A helical minibinder against a Streptomyces DUF1330 protein

A phenylalanine on one of the target's helices lies amid the binding site, with other hydrophobic side chains nearby and charged residues around the margins. The target is a DUF1330 domain-containing protein from Streptomyces, and the binder is a miniprotein of 71 residues. All structures and outcomes here are predictions, with no measured affinities behind them.

Target sequence: MFYALNMFDVVDLEKYLAYFRRLPEVAPRYGGRMAAFGRFRDNVAGDLAPRQVLFLVEWDSEEAFNRFRDDPELADLHPLRESGTASYVWQTFDGSDMSDPTDVSLEDVLAVLKP

Starting binder: MTPRLRAKSARVVVYEFAYSQLYWTGKYEVENNPELSEERREEIRKEMAINYKLYKKYEKEADELVEEIKQ

Predicted starting complex, target first:
Amino acid sequence: MFYALNMFDVVDLEKYLAYFRRLPEVAPRYGGRMAAFGRFRDNVAGDLAPRQVLFLVEWDSEEAFNRFRDDPELADLHPLRESGTASYVWQTFDGSDMSDPTDVSLEDVLAVLKP
Amino acid sequence: MTPRLRAKSARVVVYEFAYSQLYWTGKYEVENNPELSEERREEIRKEMAINYKLYKKYEKEADELVEEIKQ
Repeated sequence: MFYALNMFDVVDLEKYLAYFRRLPEVAPRYGGRMAAFGRFRDNVAGDLAPRQVLFLVEWDSEEAFNRFRDDPELADLHPLRESGTASYVWQTFDGSDMSDPTDVSLEDVLAVLKP
Repeated sequence: MTPRLRAKSARVVVYEFAYSQLYWTGKYEVENNPELSEERREEIRKEMAINYKLYKKYEKEADELVEEIKQ
């Protein structure tokens, strides 16, 4: 699985709503689903200025995320997102399934089992 | 926009988005997954009905906030 982190401030609510109201209908078709969402609460540590909104999106694969991102039918969405938000963070991560033993190399297992 | 209006904007964005995505995800699943049992389909439709009401509630709150910001 593949994660896309979205953190941002809303600076033009009307434009951001025009962007995001199209997403919930289309994201499932591209294999996207919300993994987490939140509102800023507190900055516990670190120098990065906080963002107001957290959306963590889970995609079936990087290819699925890329199809969503690069689809010409959705191309008008990017300007709306950009004009409606500030300090936008859009970063991707490979997911780890800690319950799936195929994510653990044999070398790592053997290192733990040394005599 | 004041700190109060920014906090309100973040709130309506998060809640409208969450409930609309839950509604549309359920609709997509019911319409496109042939492996669902009839019992599971009915369960998803009940969840969709609740999520649709909440989606529309926060959609209305978001639209009202847009008008408040314009004043």

That phenylalanine is F20. The binder's first helix lay across it and the target's strand residues M34, F37, V53 and F55, while the second helix met target L13, E14, L17 and R21. Each mutant was built on, and compared with, the best design up to that point, called the parent.

The first mutant combined Y15R, E16W and Y28Q, and was predicted to be an impaired binder. It could not be placed reliably on the target. In the parent, these first-helix residues had grazed target R39, formed a salt bridge with R21 and leaned against R29, respectively. Losing the bridge or bringing an arginine near R39 might have hurt, but the mutations were not separated.

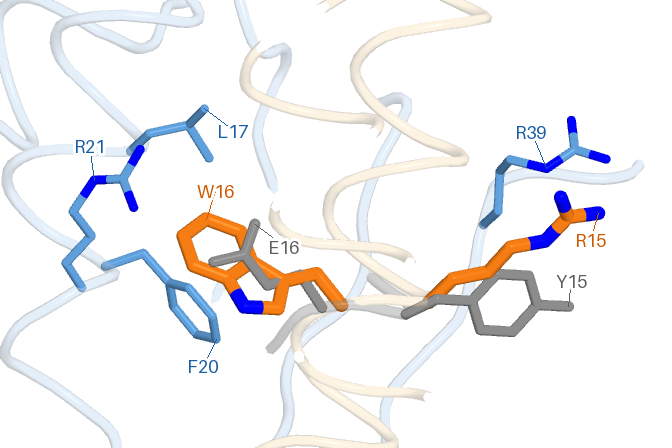
E16W and Y15R near target F20, R21 and R39, with old side chains gray, new ones orange and target residues blue. Only one of the repeated predictions is pictured each time, with dashes for its possible hydrogen bonds; the discussion ignores those that don't recur across predictions.

With F17E, the model had the target held far more tightly. The phenylalanine, midway along the first helix, had touched target F20, L23, P24, M34 and F55. The glutamate stayed against F20 and F55, and both contacted and hydrogen-bonded to target Y16. A carboxylate is surprising in such hydrophobic company, but the tyrosine presumably gave it a polar partner. This mutant became the parent.

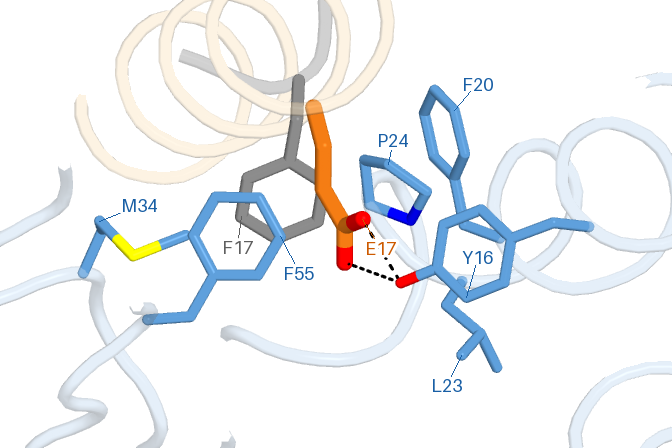
F17E among target Y16, F20, M34 and F55.

The computed effect of Q21Y, a turn further along, was an improvement. The glutamine had reached target P24 and M34, and the tyrosine added L23 and A27, probably because a flat ring covers that nonpolar patch better than an amide does. Q21Y was carried forward.

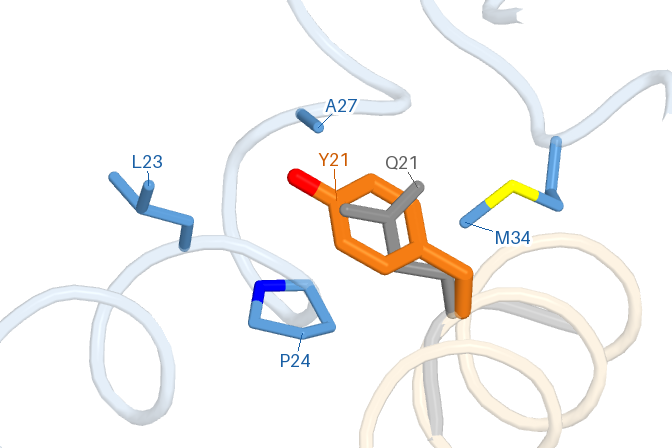
Q21Y beside target L23, P24, A27 and M34.

Swapping in E17I, T25V and L65F left a much weaker predicted binder. The isoleucine touched target F20, M34 and F37 but could not hydrogen-bond to Y16. Binder position 25 lost its glancing contact with target P28, G32 and R33, while position 65 stayed against L13. The missing hydrogen bond was a likely, though unisolated, cause.

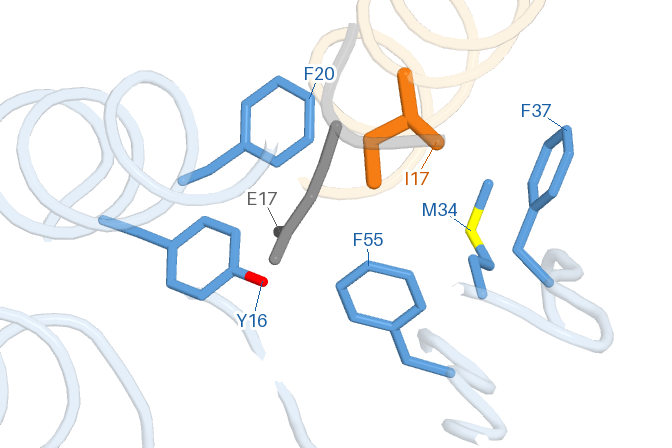
E17I with target Y16, F20, M34, F37 and F55.

R11T, Y21F and W24F together gave an equivalent binder in the prediction, and the parent stayed. The threonine hydrogen-bonded to target R39, replacing an arginine that had put like charges close together. Both phenylalanines kept their predecessors' contacts, including target P24, suggesting that the rings mattered more than their polar groups.

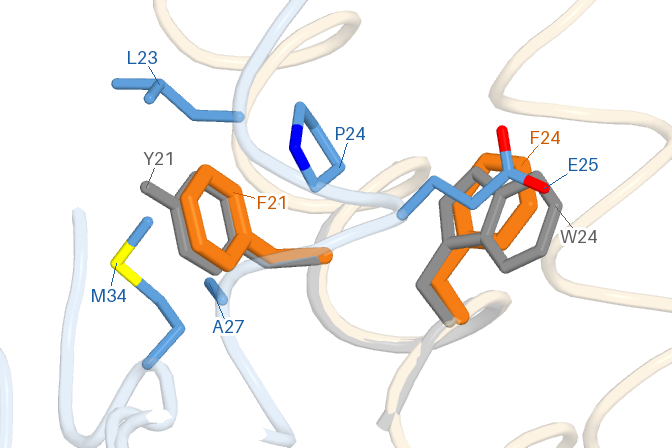
Y21F and W24F near target P24, E25, A27 and M34.

With V14A, E16F and K46R, the expected hold on the target was far weaker, and no dependable complex emerged. Binder V14 had nestled against target F37, G38, R39, V53 and F55, which alanine would cover poorly, and E16F removed the salt bridge to R21. Binder K46, on the second helix, had made no lasting contact, so suspicion fell on the other two.

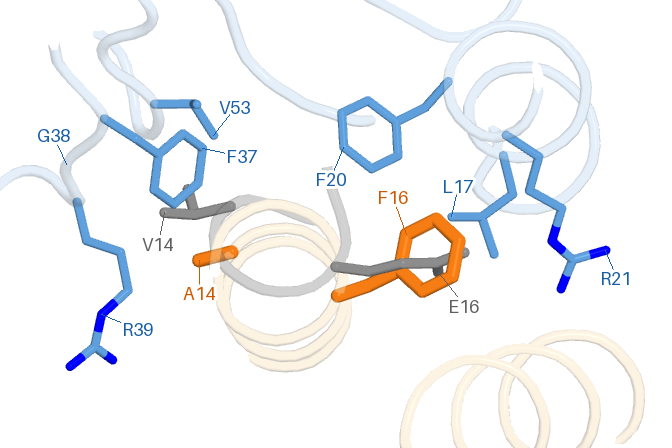
V14A and E16F with target F20, R21, F37 and V53.

A10Y reduced predicted binding. The alanine, early in the first helix, had touched only target Q52. The tyrosine added D9, V10, V53 and a hydrogen bond to the V10 backbone, but binder M1, S9 and V12 lost contacts. Accommodating the ring may have unsettled that end of the binder.

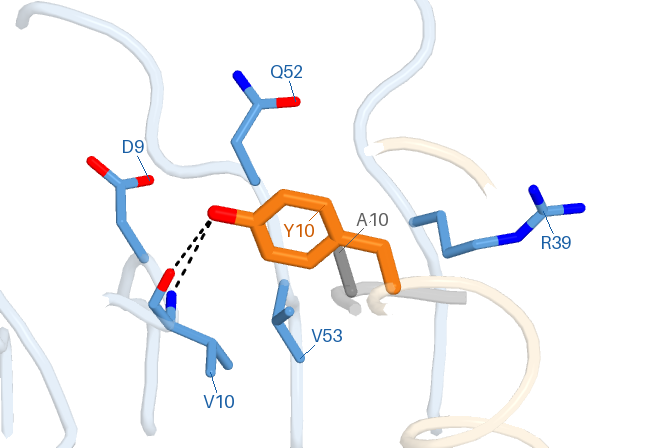
A10Y near target D9, V10, Q52 and V53.

Y19F made for a much weaker binder in the model, with no trustworthy placement on the target. The tyrosine had only brushed target F37, and that contact does not explain why losing a hydroxyl cost so much.

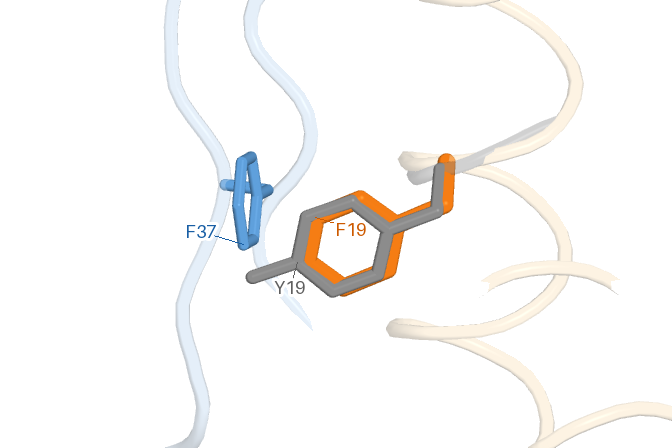
Y19F near target F37, with the mutant laid onto the parent's pose.

The mutant carrying S9F, V13S and Y28F was predicted to be severely impaired. Binder V13 had sat against target V10, Y16 and F55, whereas serine only skimmed Y16 and L17. The phenylalanine at binder position 9 traded target V10 for L17, position 28 kept its partners, and the binder shifted. Lost hydrophobic contact and added bulk could both have contributed.

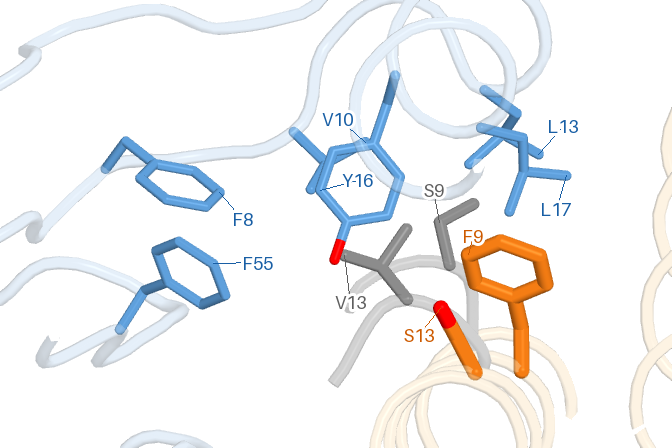
V13S and S9F among target V10, L13, Y16, L17 and F55.

Under V12I, E16Y and L22F, the target was expected to be held far more weakly. Binder position 12 lost target L13, and position 22 settled against F37. The new tyrosine lay against target L17 and F20 but gave up the salt bridge to R21, which the added ring contacts may not have repaid.

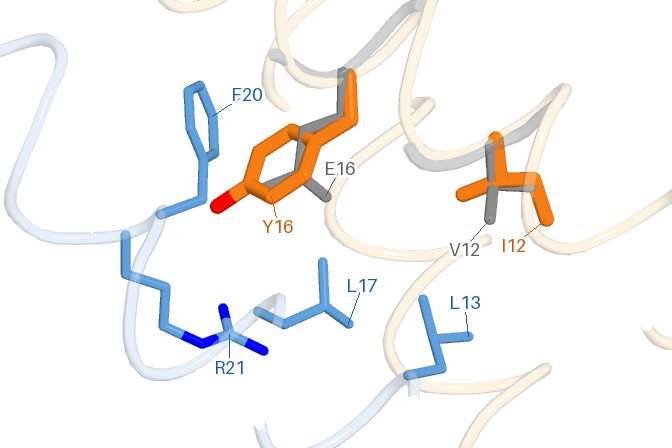
E16Y and V12I with target L13, L17, F20 and R21.

The joint effect of R11E, A18G and E43Q was a predicted improvement. The glutamate turned a like-charge encounter with target R39 into a salt bridge. The glycine only grazed target M34, F37 and F55, where alanine had rested on F37, and binder L22 gained contact with that ring. Binder position 43 stayed off the interface. Charge pairing was the most obvious explanation, though untested alone, and all three mutations entered the parent.

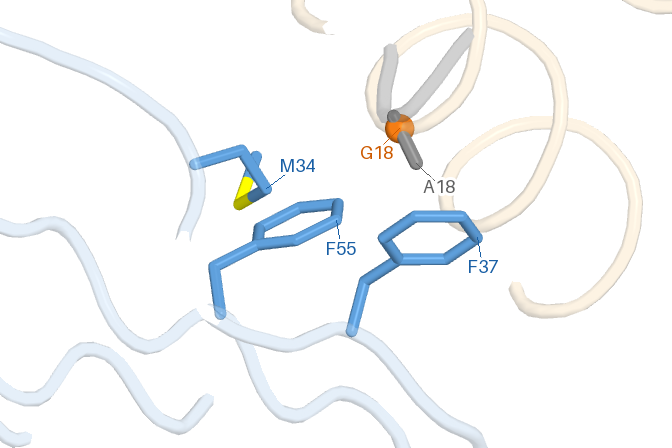
A18G facing target M34, F37 and F55.

Introducing W24R left a far weaker modelled binder. The tryptophan, late in the first helix, had covered target P24 and E25. The arginine kept only P24 and made no salt bridge with E25, and the distant bridge from binder E11 to target R39 also disappeared. A flexible, charged chain was apparently a poor substitute for a ring.

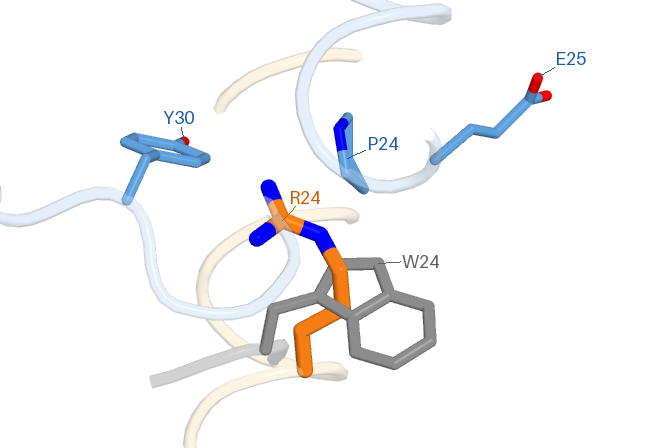
W24R near target P24, E25 and Y30.

Y15F was a badly impaired binder by prediction. The tyrosine had touched target F37, and the phenylalanine also reached R39, Q52 and V53, but the binder shifted and its S9 lost target V10 and L13. Without its hydroxyl, the ring may have favored a more buried position at the expense of the overall fit.

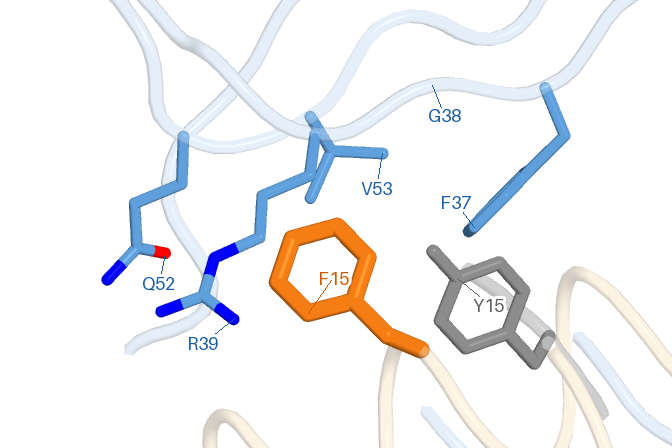
Y15F among target F37, R39, Q52 and V53.

With Y21W, the model held the target about equally tightly, so the tyrosine stayed. The indole kept target P24, A27 and M34 and extended to R33, V57 and W59, while binder E17 lost some contact with target Y16. There seemed to be room for a larger ring, but no net reward.

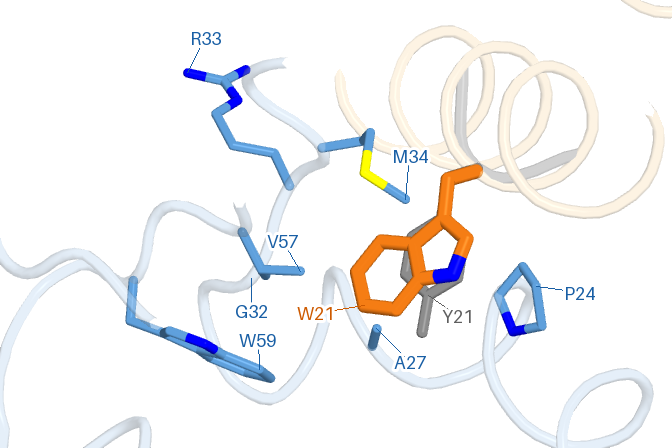
Y21W with target P24, A27, M34, V57 and W59.

The computed effect of E17R was a reduction in binding. Like the glutamate, the arginine hydrogen-bonded to target Y16 and touched F20 and F55, but it no longer nestled against the Y16 ring. The hydrogen bond alone was therefore apparently not enough, and length or charge probably counted too.

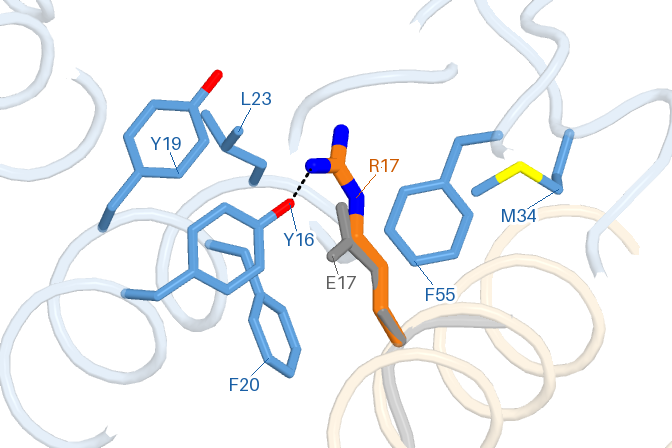
E17R near target Y16, F20 and F55.

Bringing in E16Y, Y21D and E59L gave a much weaker predicted binder. The tyrosine again forfeited the bridge to target R21. The aspartate hydrogen-bonded to the target M34 backbone but left P24 and A27, while binder position 59 still only brushed R21. Either of the first two changes could have been costly.

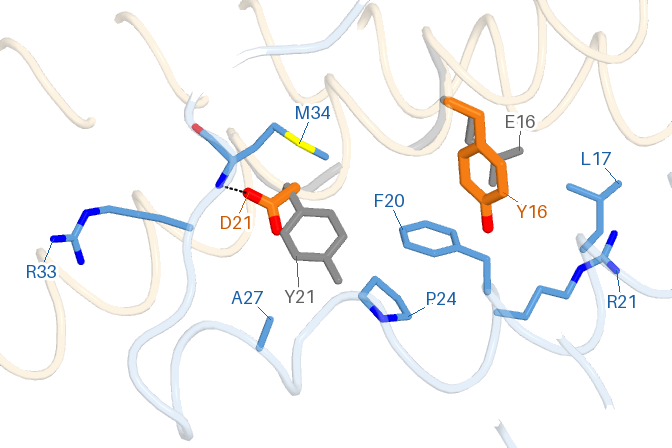
Y21D and E16Y with target F20, R21, P24, A27 and M34.

A10N was scored as an equivalent binder in the model and was not kept. The asparagine retained target Q52, added V10 and V53, and hydrogen-bonded to the V10 backbone, while binder Y15 lost target F37. Tyrosine had made that hydrogen bond too, so the smaller size probably explained why asparagine was tolerated.

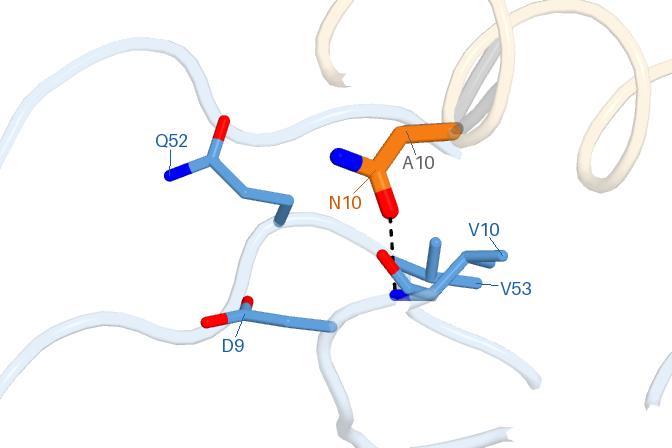
A10N beside target V10, Q52 and V53.

With G18L, S20D and E59D, the predicted grip was far weaker, and the complex could not be modelled with confidence. Leucine may have crowded target M34, F37 and F55, which the glycine had skirted, and aspartate put a charge where serine had met target P24. Binder E59 had been marginal to the interface, but no mutation was isolated.

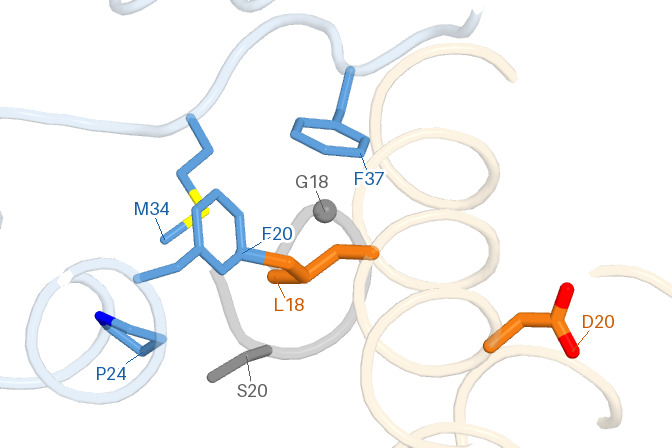
G18L and S20D near target F20, P24, M34 and F37.

W24F alone was neutral for predicted binding, and the parent was retained. Phenylalanine covered target P24 and E25 as tryptophan had, consistent with either ring serving where arginine did not.

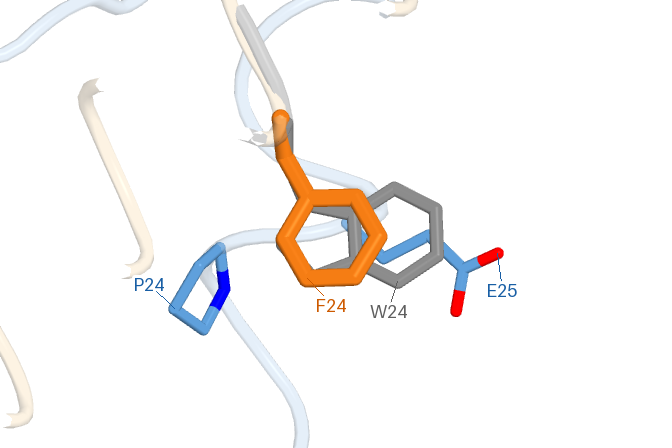
W24F against target P24 and E25.

The best design overall carried R11E, F17E, A18G, Q21Y and E43Q. It was predicted to bind far better than the starting design, with a confidently modelled interface.

Final binder: MTPRLRAKSAEVVVYEEGYSYLYWTGKYEVENNPELSEERREQIRKEMAINYKLYKKYEKEADELVEEIKQ

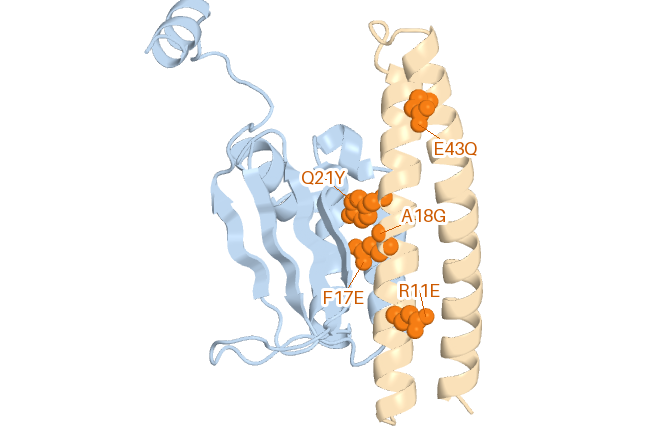
The final complex, with the target pale blue, the binder pale orange and side chains that differ from the start as orange spheres.

For this target, the predictions favor a first helix with glutamate at binder position 17, hydrogen-bonded to target Y16, and aromatic rings at 21 and 24 on either side of target P24. Evidence from combined mutations also favors valines at binder positions 13 and 14 against the hydrophobic surface, very little side chain at 18, and glutamates at 11 and 16 facing target R39 and R21. The second helix, little explored here, supports these with hydrophobic contacts to target L13 and L17 and salt bridges to E14 and R21.

The predictions argue against arginine at binder positions 17 and 24, a bulky ring at 10, and removing the hydroxyl from binder Y15 or Y19. Aromatic replacements for binder E16 always accompanied predicted losses, though never as the only mutation. Extra contacts at one position were worth little when the rest of the helix lost its fit.